Mutating a minibinder against a bacterial URO-D domain protein

The target is a bacterial protein containing a uroporphyrinogen decarboxylase (URO-D) domain; the sequence shown may be only part of it.

Target sequence: MTGKERIRATFNREKVDRNPFWKGNPTHEVEVTLCEHFGIPTGDSVALSEQLGDDFVWLPAGGFWKHPEGKGMFSDIFGKRETLSEGGTYADITLENVDALPWPDPAYIDVDGYIRFIQKANDKGFAVFGGMWSPFFHLVADFFGMEDYFIKMYTEPELVEAVTHKFVDFYLETNRRIFEGCQGKDVLYGFFFGNDFGSQLDTLISPQLFRKFVLPSFKNLVQLAKSYDLKVMLHSCGAISKVIPDLIETGMDALHPLQAKAQGMSAEELVQYKDDIIFVGGVDTQVLLPNGSPEDIIEEVERLKGIFGDGFVISPSHEALQSDVPLENIFALQKAATE

The binder has 94 residues and starts as: MDDFFDDDDDDDDEERERRLVKVLARIIKRLYRVAEELQDDGDDDEQIRALMRQIRHLYRQFRRMAERYGLDEFDDDDVRDLDDIRDIVNEYLR

Co-folded model of the target and the binder:
């Protein structure tokens, strides 16, 4: 089986030769060390994925934002001092002034360049997860400041919705252009995007506020991708168990990274959803990978496979592999997953 | 540039959670003031109850995080004020 075939079988709940593997996203320092170890040019993340036996690759589209002046997507929003409060946020903005802000033009996403980029990984037999990362919850929190964001949900709900829709509309349109460009080409398997909805101990907002202010926009992004026959994987660190049923109802396919130390997020607690979602992650990055033995890692991989079954992609339980993880333990993880 | 930006290599989870604890304490106090204003205005009881449920949610998170990550970083008066808000909110929602 190719990685693409293995991922498709897993996500479609068909017979697979083994659970798929993804190494996660190494920090730059870890990537350099791994590339030196294998004799690969630094920055060739696809070649590194080949060496480590990844079944999917994450290739986000954000690097294909091509502003004529070289500006970042939201640099005119977050860089404008005359519109910011004393705290450097938009805590004092009024609803009437939201539309007048210099919101980015979705036309600056280089769709053709992105498709050529992901085609190379697809031709090597990887499943590609991509699209625009679309972190609208974090962007709205940064826009107002977290404190004012939570207060305004009650005091100025229409303002919160208006700002949310500005960020979400940008990601809906950039993703639509990408997904339409990919349509019929079989180069993009899924949409992978991230919003951290929880702290270590609970959701950041109550499930009621989540359903009002976050879930409709989340569903719109999910349903856009589903309308192009893409799988949808959510990255959300933290204690999100209270909202997993709501997330499932949107039609999302997979949850990453399964941060086991977060409240309510152990494999034993998550397995109740095994018929509804694909689990991606679970291998503890905070204690096990930095400090465990190779034998401890093998045991944990086998334990997680025993709990989650076939609907599980073996991966670190965080978006980043950090430099505190010995190379020996990265290789132990890879061997445990692929051999 | 990749928008996968919730990871700072030198920030560990404990430092992020400590910052969040302080933010939560401020949010609880400010939401409670909003609840008092809504009560003084005679606004809809269902709206006030929804706000009280959010304050209760945030207080439960705040308390567990402070106990794990450092309740001693807060003034005794601050902790007492938040505990008073908890008691008022719990009575309202009873």
């Amino acid at each position: 089986m190719t990685g693409k075939e293995r991922i498709r079988a897993t996500f479609n709940r068909e017979k697979v030769d083994r659970n798929p593997f993804w190494k996660g996203n190494p920090t730059h320092e870890v990537e350099v060390t791994l590339c030196e170890h294998f004799g690969i040019p630094t920055g060739d993340s696809v070649a590194l994925s080949e060496q480590l036996g990844d079944d999917f690759v994450w290739l986000p589209a954000g690097g294909f934002w091509k502003h004529p002046e070289g500006k970042g997507m939201f640099s005119d929003i977050f860089g404008k001092r005359e519109t910011l409060s004393e705290g450097g946020t938009y805590a004092d903005i009024t609803l009437e002034n939201v539309d007048a802000l210099p919101w980015p033009d979705p036309a600056y996403i280089d769709v053709d360049g992105y498709i050529r980029f992901i085609q190379k990984a697809n031709d090597k037999g990887f499943a590609v997860f991509g699209g625009m990362w679309s972190p609208f919850f974090h962007l709205v929190a940064d826009f107002f400041g977290m404190e004012d964001y939570f207060i305004k949900m009650y005091t100025e709900p229409e303002l919160v919705e208006a700002v949310t829709h500005k960020f979400v509309d940008f990601y809906l349109e950039t993703n639509r252009r990408i997904f339409e460009g990919c349509q019929g080409k079989d180069v993009l398997y899924g949409f992978f995007f991230g919003n951290d909805f929880g702290s270590q101990l609970d959701t950041l907002i109550s499930p009621q506020l989540f359903r009002k202010f976050v879930l409709p926009s989340f569903k719109n992004l999910v349903q856009l991708a589903k309308s192009y026959d893409l799988k949808v994987m959510l990255h959300s660190c933290g204690a999100i168990s209270k909202v997993i049923p709501d997330l499932i109802e949107t039609g999302m396919d997979a949850l990453h990274p399964l941060q086991a130390k977060a409240q309510g997020m152990s494999a034993e607690e998550l397995v109740q959803y095994k018929d509804d979602i694909i689990f991606v992650g679970g291998v503890d990055t905070q204690v096990l990978l930095p400090n465990g033995s190779p034998e401890d890692i093998i045991e944990e991989v086998e334990r997680l496979k025993g709990i989650f079954g076939d609907g599980f992609v073996i991966s670190p339980s965080h978006e980043a592999l950090q430099s505190d993880v010995p190379l020996e333990n990265i290789f132990a993880l890879q061997k445990a997953a692929t051999e | 540039m990749d928008d996968f930006f919730d990871d700072d290599d030198d920030d560990d989870d404990e430092e992020r959670e400590r910052r969040l604890v302080k933010v939560l304490a401020r949010i609880i106090k400010r939401l409670y003031r909003v609840a008092e204003e809504l009560q003084d205005d005679g606004d809809d009881d269902e709206q006030i109850r929804a706000l009280m449920r959010q304050i209760r949610h945030l207080y439960r998170q705040f308390r567990r995080m402070a106990e794990r990550y450092g309740l001693d970083e807060f003034d005794d008066d601050d902790v007492r004020d938040l505990d008073d808000i908890r008691d008022i909110v719990n009575e309202y929602l009873r």

The site includes a target helix bearing acidic E147 and D148 beside M146, F150, I151 and Y154, and a target loop running from S199 to S206. The binder's first two helices lie against these, while its acidic N-terminal loop reaches toward target W133. All structures and binding effects here are computed, not measured.

Each mutant is compared with the template, the best design so far, from which it is made. Mutations are always in the binder, and target residues are labelled as such.

1. Q: M1, in the N-terminal loop, grazes target G62 and G63, and D13, in helix 1, hydrogen-bonds to target Q286. Do M1E and D13E improve affinity? A: No, predicted affinity is steady, and the template stays. E1 brushes target F74, while E13 hydrogen-bonds to target Q200. The longer acid seems to trade one polar partner for another.

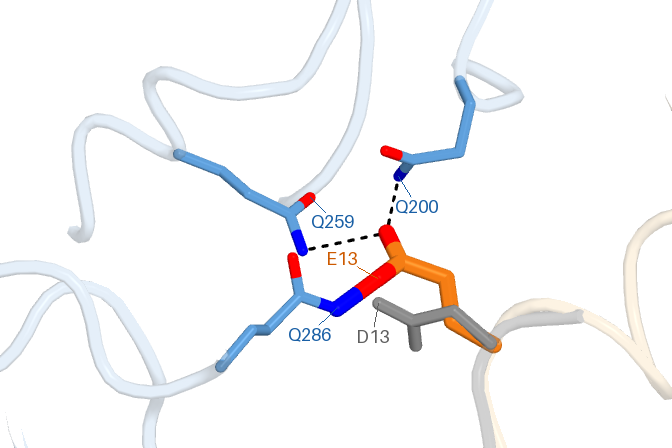
D13E is shown with target Q200, Q259 and Q286, with the old side chain gray, the new one orange and target residues blue. In every panel, a dashed line is a polar contact in that particular model; some don't hold up in repeat predictions, and the text doesn't count them.

2. Q: In helix 1, D13 bonds to target Q286, while E17 rests against target S199 and Q200 and hydrogen-bonds to the latter's backbone. How do D13A and E17L look for binding? A: Poor; predicted binding deteriorates. No reliable pose emerges. Neither new side chain can hydrogen-bond, which may leave this end of the helix unanchored.

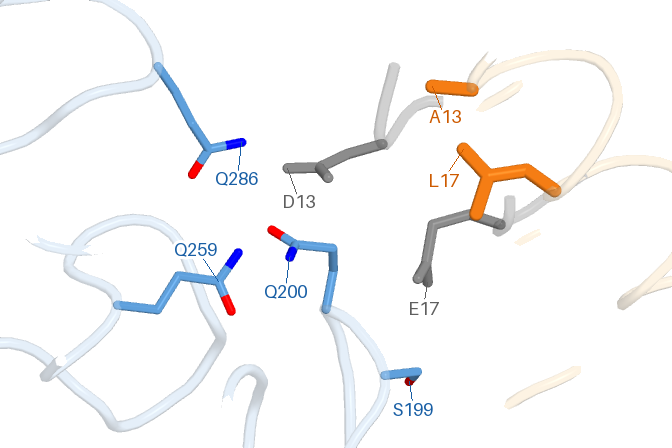
E17L and D13A are shown with target S199, Q200 and Q286.

3. Q: Loop residue D6 has no lasting contact, and E17 bonds to the backbone of target Q200. Are D6S and E17K deleterious to binding? A: Yes, they are predicted to be deleterious, and the binder cannot be placed with confidence. Losing E17 is the likelier cause, as the previous mutant also lacks it, though neither isolates it.

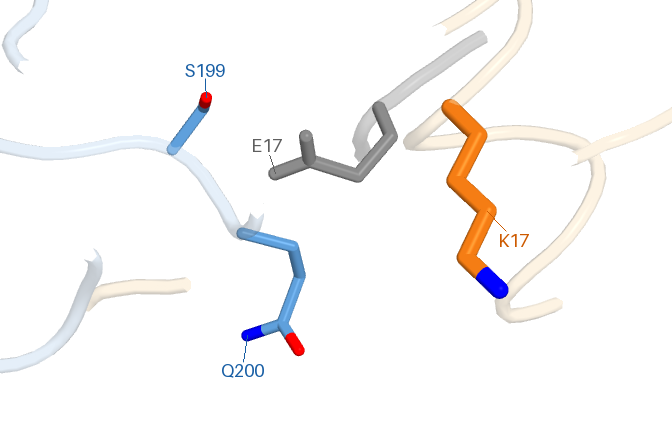
E17K is shown with target S199 and Q200.

4. Q: D13 bonds to target Q286, and L20, also in helix 1, lies against target L204. Do D13E and L20R improve affinity? A: No, predicted affinity drops, and the pose is uncertain. Since D13E is tolerated in mutant 1, suspicion falls on L20R, which puts a charge into a hydrophobic contact.

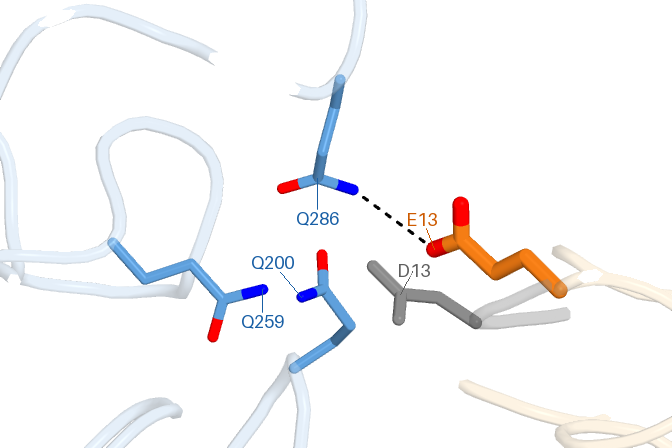
D13E is shown with target Q200, Q259 and Q286.

5. Q: In helix 2, Q54 touches target Y154 and L209 and hydrogen-bonds to target S206, while M65 rests on target S199 and L201. How do Q54G and M65F look for binding? A: Promising: predicted binding improves, and this becomes the template. G54 only skims target Y154, and F65 keeps the methionine's partners. Binder F5 gains target F192 and binder R68 gains target L201, although H57 and Q61 lose some hydrogen bonding. The rigid ring may suit the target loop, or glycine may let the helix settle differently; their effects cannot be separated.

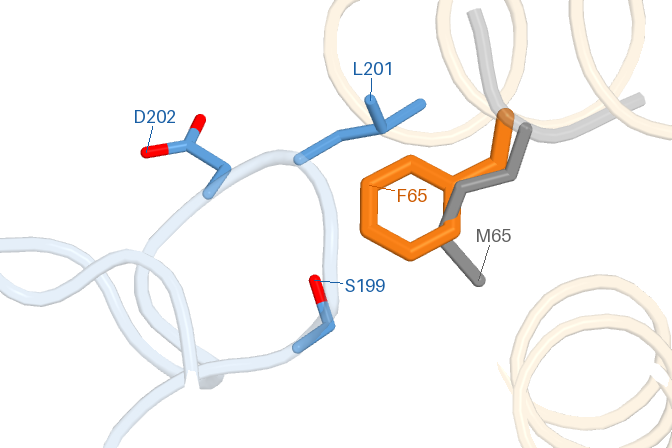
M65F is shown with target S199, L201 and D202.

6. Q: V23, in helix 1, just reaches target M146, and L58, in helix 2, has no regular partner. Are V23F and L58Y deleterious to binding? A: No, they are computed to be neutral, and the template stays. Both rings meet target F150, and F23 also covers target M146 and E147. The pose shifts, however, parting binder I27 from target F150 and binder F5 from target F192, so new packing may merely replace old.

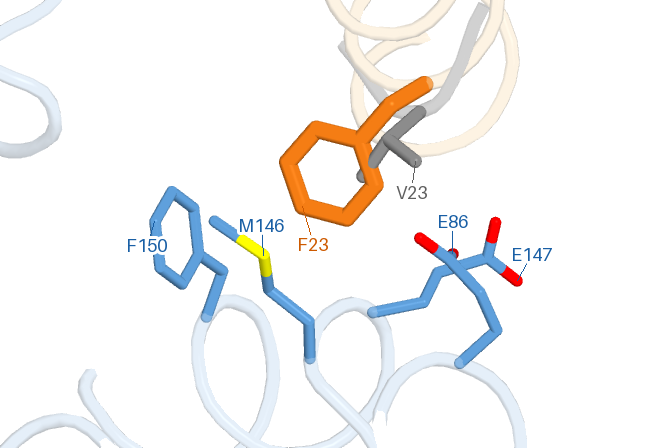
V23F is shown with target M146, E147 and F150.

7. Q: L31, in helix 1, sits against target I151 and Y154, and F65 against target S199 and L201. Do L31I and F65Y improve affinity? A: No, predicted affinity drops. Both positions keep their partners, and Y65 adds a hydrogen bond to target S199. Farther off, binder F4 loses target H138, and binder F5 loses target W58 and F192. The local contacts do not explain the drop, but they show that an added hydrogen bond guarantees nothing.

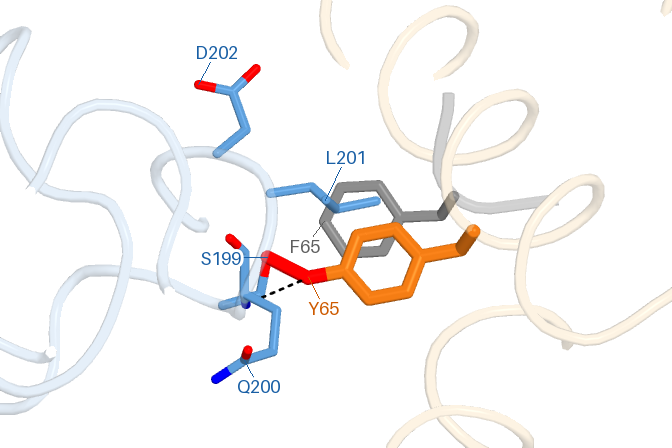
F65Y is shown with target S199, Q200, L201 and D202.

8. Q: D6 grazes target E319. R30, in helix 1, lies along target E147 and I151 and forms salt bridges with target E147 and D148. How do D6G and R30K look for binding? A: Poor; modelled binding deteriorates. G6 has no stable contact, and K30 keeps the bridge to target E147 but not to D148. Lysine probably cannot span the acids as arginine's broad guanidinium does, though a floppier loop could also contribute.

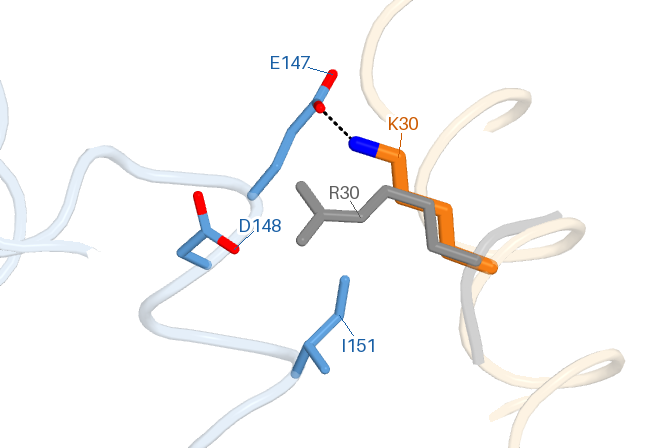
R30K is shown with target E147, D148 and I151.

9. Q: E17 bonds to the backbone of target Q200, and R30 bridges target E147 and D148. Are E17V and R30Q deleterious to binding? A: Yes, deleterious in the prediction. V17 has no steady partner, Q30 retains only packing against target I151, and the pose shifts. New contacts with target L204 apparently cannot repay the lost polar anchors, consistent with earlier mutants at both positions.

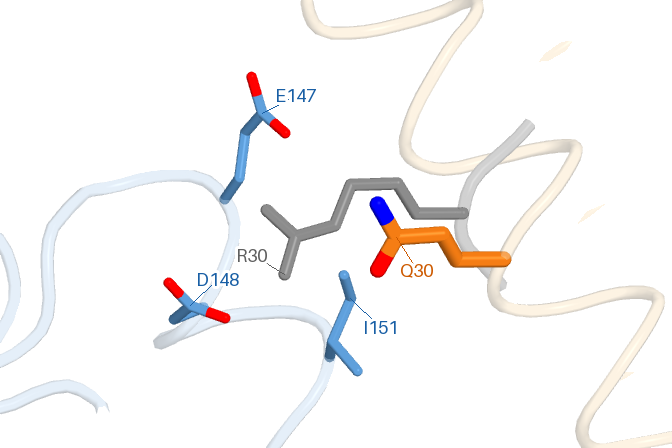
R30Q is shown with target E147, D148 and I151.

10. Q: Loop residue F5 nestles among target W58, W133, F192, H235, H256 and E319, while R26, in helix 1, forms a salt bridge with target E147. Do F5N and R26H improve affinity? A: Yes, predicted affinity improves, and both enter the template. N5 only brushes target N25 and E319, and H26 scarcely reaches target E147. The pose shifts, giving binder D9 a backbone hydrogen bond to target Q322 and bringing binder D13 and L20 against target Q286 and M146, respectively. Releasing the ring from its pocket may let helix 1 sit better, but neither mutation is tested alone.

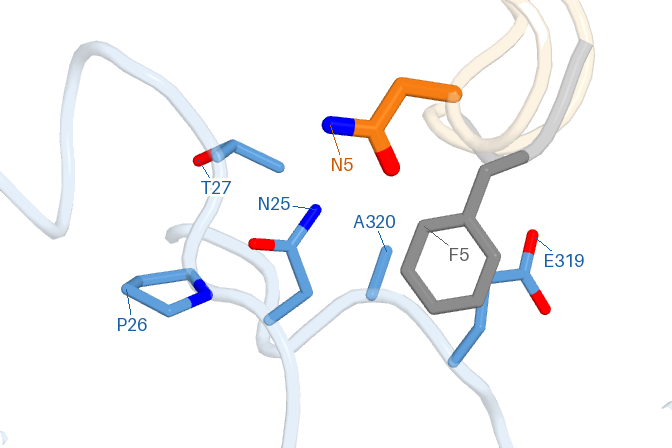
F5N is shown with target N25, T27 and E319, with the old binder laid onto the new pose.

11. Q: In helix 2, L51 rests on target Y154. R64 bonds to the backbone of target L201 and pairs with target D202, but lies near the positive target K242. How do L51I and R64M look for binding? A: Promising: predicted binding improves, and both are carried forward. I51 keeps target Y154, whose backbone now bonds to binder Q47, and M64 lies against target L201 and Q263. An uncharged chain may suit this spot, although relief of repulsion is an incomplete explanation, since binder R60 now approaches target K242.

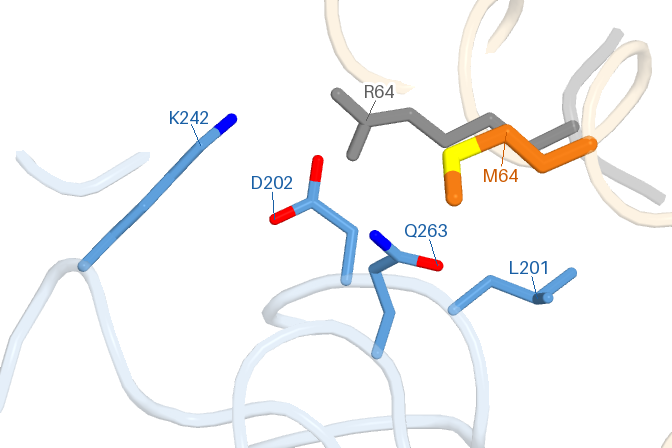
R64M is shown with target L201, D202, K242 and Q263.

12. Q: H57, in helix 2, hydrogen-bonds to target T203 and contacts target I205 and S206, while L58 skims target L204. Are H57F and L58Y deleterious to binding? A: No; they are predicted to be advantageous, and this becomes the template. F57 gives up the hydrogen bonds and lies across target D202, I205 and S206. Y58 lightly touches target F150, L204, I205 and L209. Nonpolar cover of the loop by F57 may be what helps, as L58Y brings no gain in mutant 6, though its companion and template differ there.

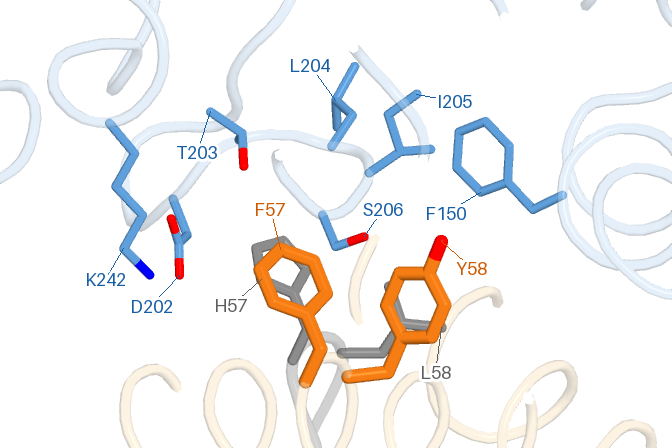
H57F and L58Y are shown with target F150 and D202 through S206.

13. Q: Loop residue D2 grazes target P60 and M73, and H26 now leans on target E147. Do D2F and H26R improve affinity? A: No, predicted affinity is steady, and the template stays. F2 meets target W133, and R26 regains its salt bridge with target E147. That bridge seems dispensable, perhaps because binder R30 already engages the same acid.

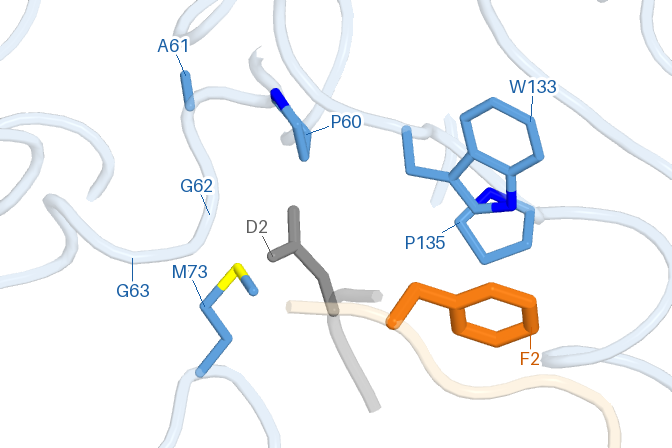
D2F is shown with target P60, M73 and W133.

14. Q: D2 lightly touches target P60 and M73, and R33, in helix 1, has no lasting contact. How do D2F and R33A look for binding? A: Unremarkable, with predicted binding unchanged, so neither is kept. F2 only brushes target W133 and P135, and A33 finds no partner. Both positions appear peripheral.

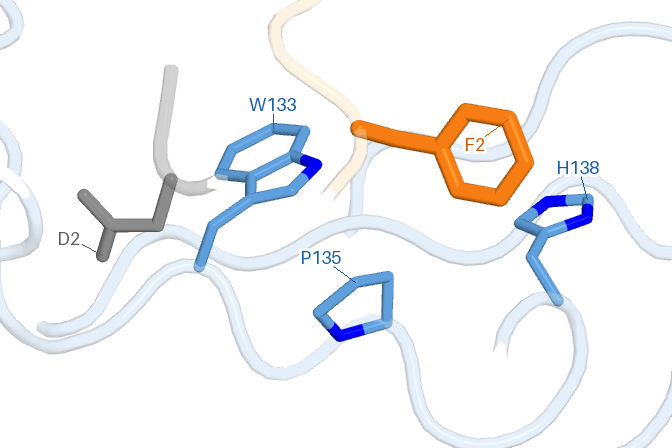
D2F is shown with target W133, P135 and H138, with the old binder laid onto the new pose.

15. Q: Loop residues D6 and D7 make no steady contact with the target. Are D6F and D7G deleterious to binding? A: No, they are predicted to be neutral, and the template stays. F6 settles among target W58, W133, H235 and E319, while G7 skims target E319, A320 and Q322. The ring enters the pocket once held by binder F5, where the cost of ordering a flexible loop may cancel the packing gained.

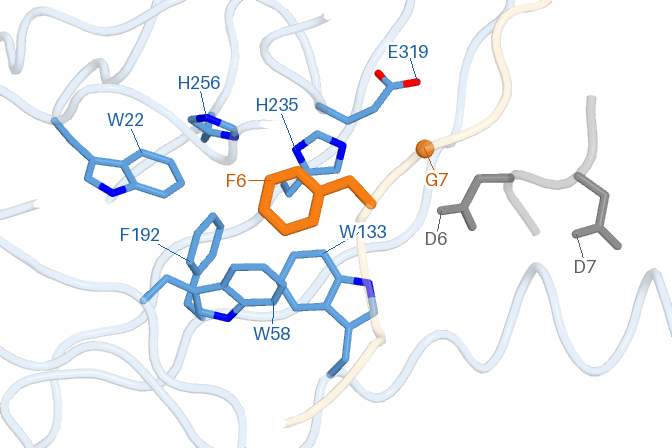
D6F and D7G are shown with target W58, W133, H235 and E319, with the old binder laid onto the new pose.

16. Q: D6 lacks a regular partner, and A50, in helix 2, just reaches target Y154. Do D6F and A50Q improve affinity? A: No, computed affinity is steady, and neither is kept. F6 again contacts target W58, W133 and E319, Q50 still only grazes target Y154, and binder R60 no longer sits near target K242. Filling the pocket from this loop again seems to add little.

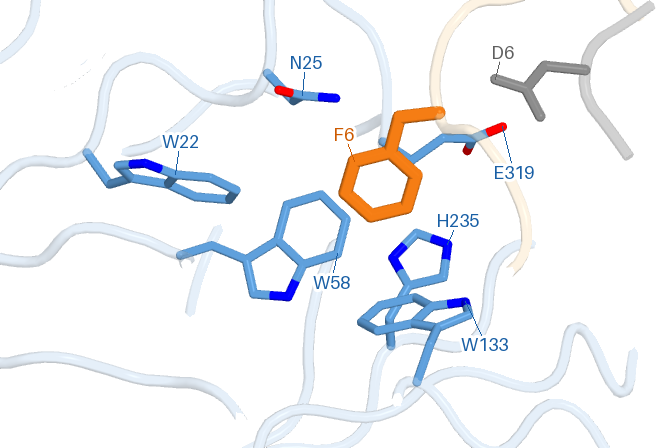
D6F is shown with target W58, W133 and E319, with the old binder laid onto the new pose.

17. Q: D2 brushes target P60 and M73, and I48, in helix 2, has no stable target contact. How do D2L and I48V look for binding? A: Unremarkable, with predicted binding unchanged, and the template stays. L2 scarcely reaches target W58 and V48 remains off the interface, although binder E17 gains target S199. Like phenylalanine, leucine at position 2 probably buries too little to matter.

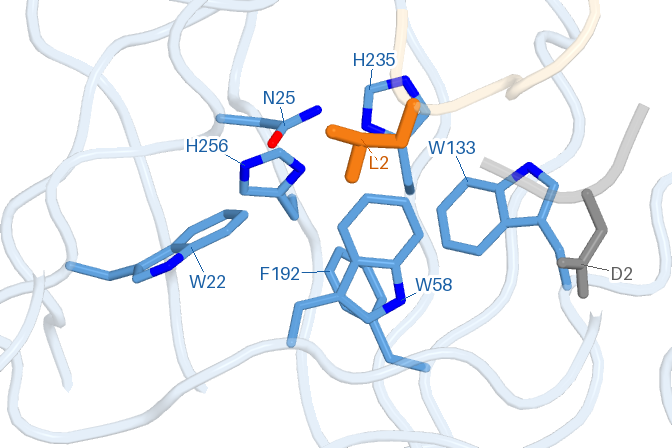
D2L is shown with target W58, W133 and F192, with the old binder laid onto the new pose.

The best design overall is mutant 12, which carries F5N, R26H, L51I, Q54G, H57F, L58Y, R64M and M65F. It is predicted to bind far better than the starting design, and its interface is modelled with confidence.

Final sequence: MDDFNDDDDDDDDEERERRLVKVLAHIIKRLYRVAEELQDDGDDDEQIRAIMRGIRFYYRQFRMFAERYGLDEFDDDDVRDLDDIRDIVNEYLR

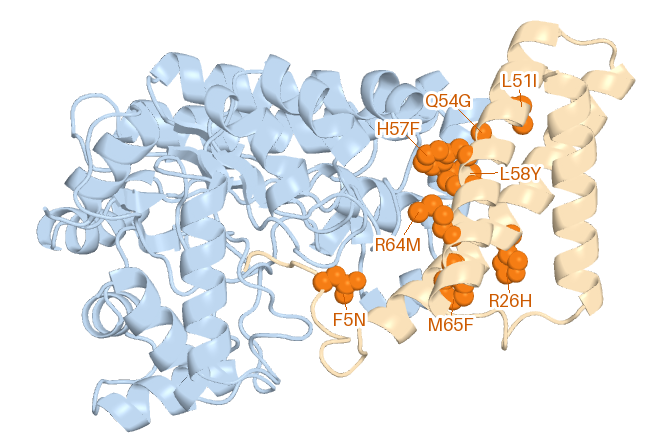
The whole final complex is shown with the target pale blue, the binder pale orange and the side chains that differ from the start as orange spheres.

In helix 1, the predictions favor a hydrophobic stripe with polar anchors. Binder L20 meets target L204, and binder V23, I27, L31 and V34 follow the target helix from M146 to T155. Glutamate at 17 bonds to the backbone of target Q200, and arginine at 30 spans target E147 and D148. Position 13 accepts either acid, and position 26 either histidine or arginine.

In helix 2, they favor mostly nonpolar side chains: isoleucine at 51 against target Y154, phenylalanine at 57 over target I205, and methionine at 64 against target L201. Binder Q47 and Q61 supply hydrogen bonds to the target backbone. Binder G54, Y58 and F65 come with improved mutants but end up with little direct contact, and because mutations arrive in pairs, individual credit remains an inference.

The predictions argue against replacing E17, putting a charge at 20, exchanging R30 even for lysine, or combining L31I with F65Y. They also give no reward for adding hydrophobic residues to the N-terminal loop, however inviting the pocket around target W58 and W133 looks.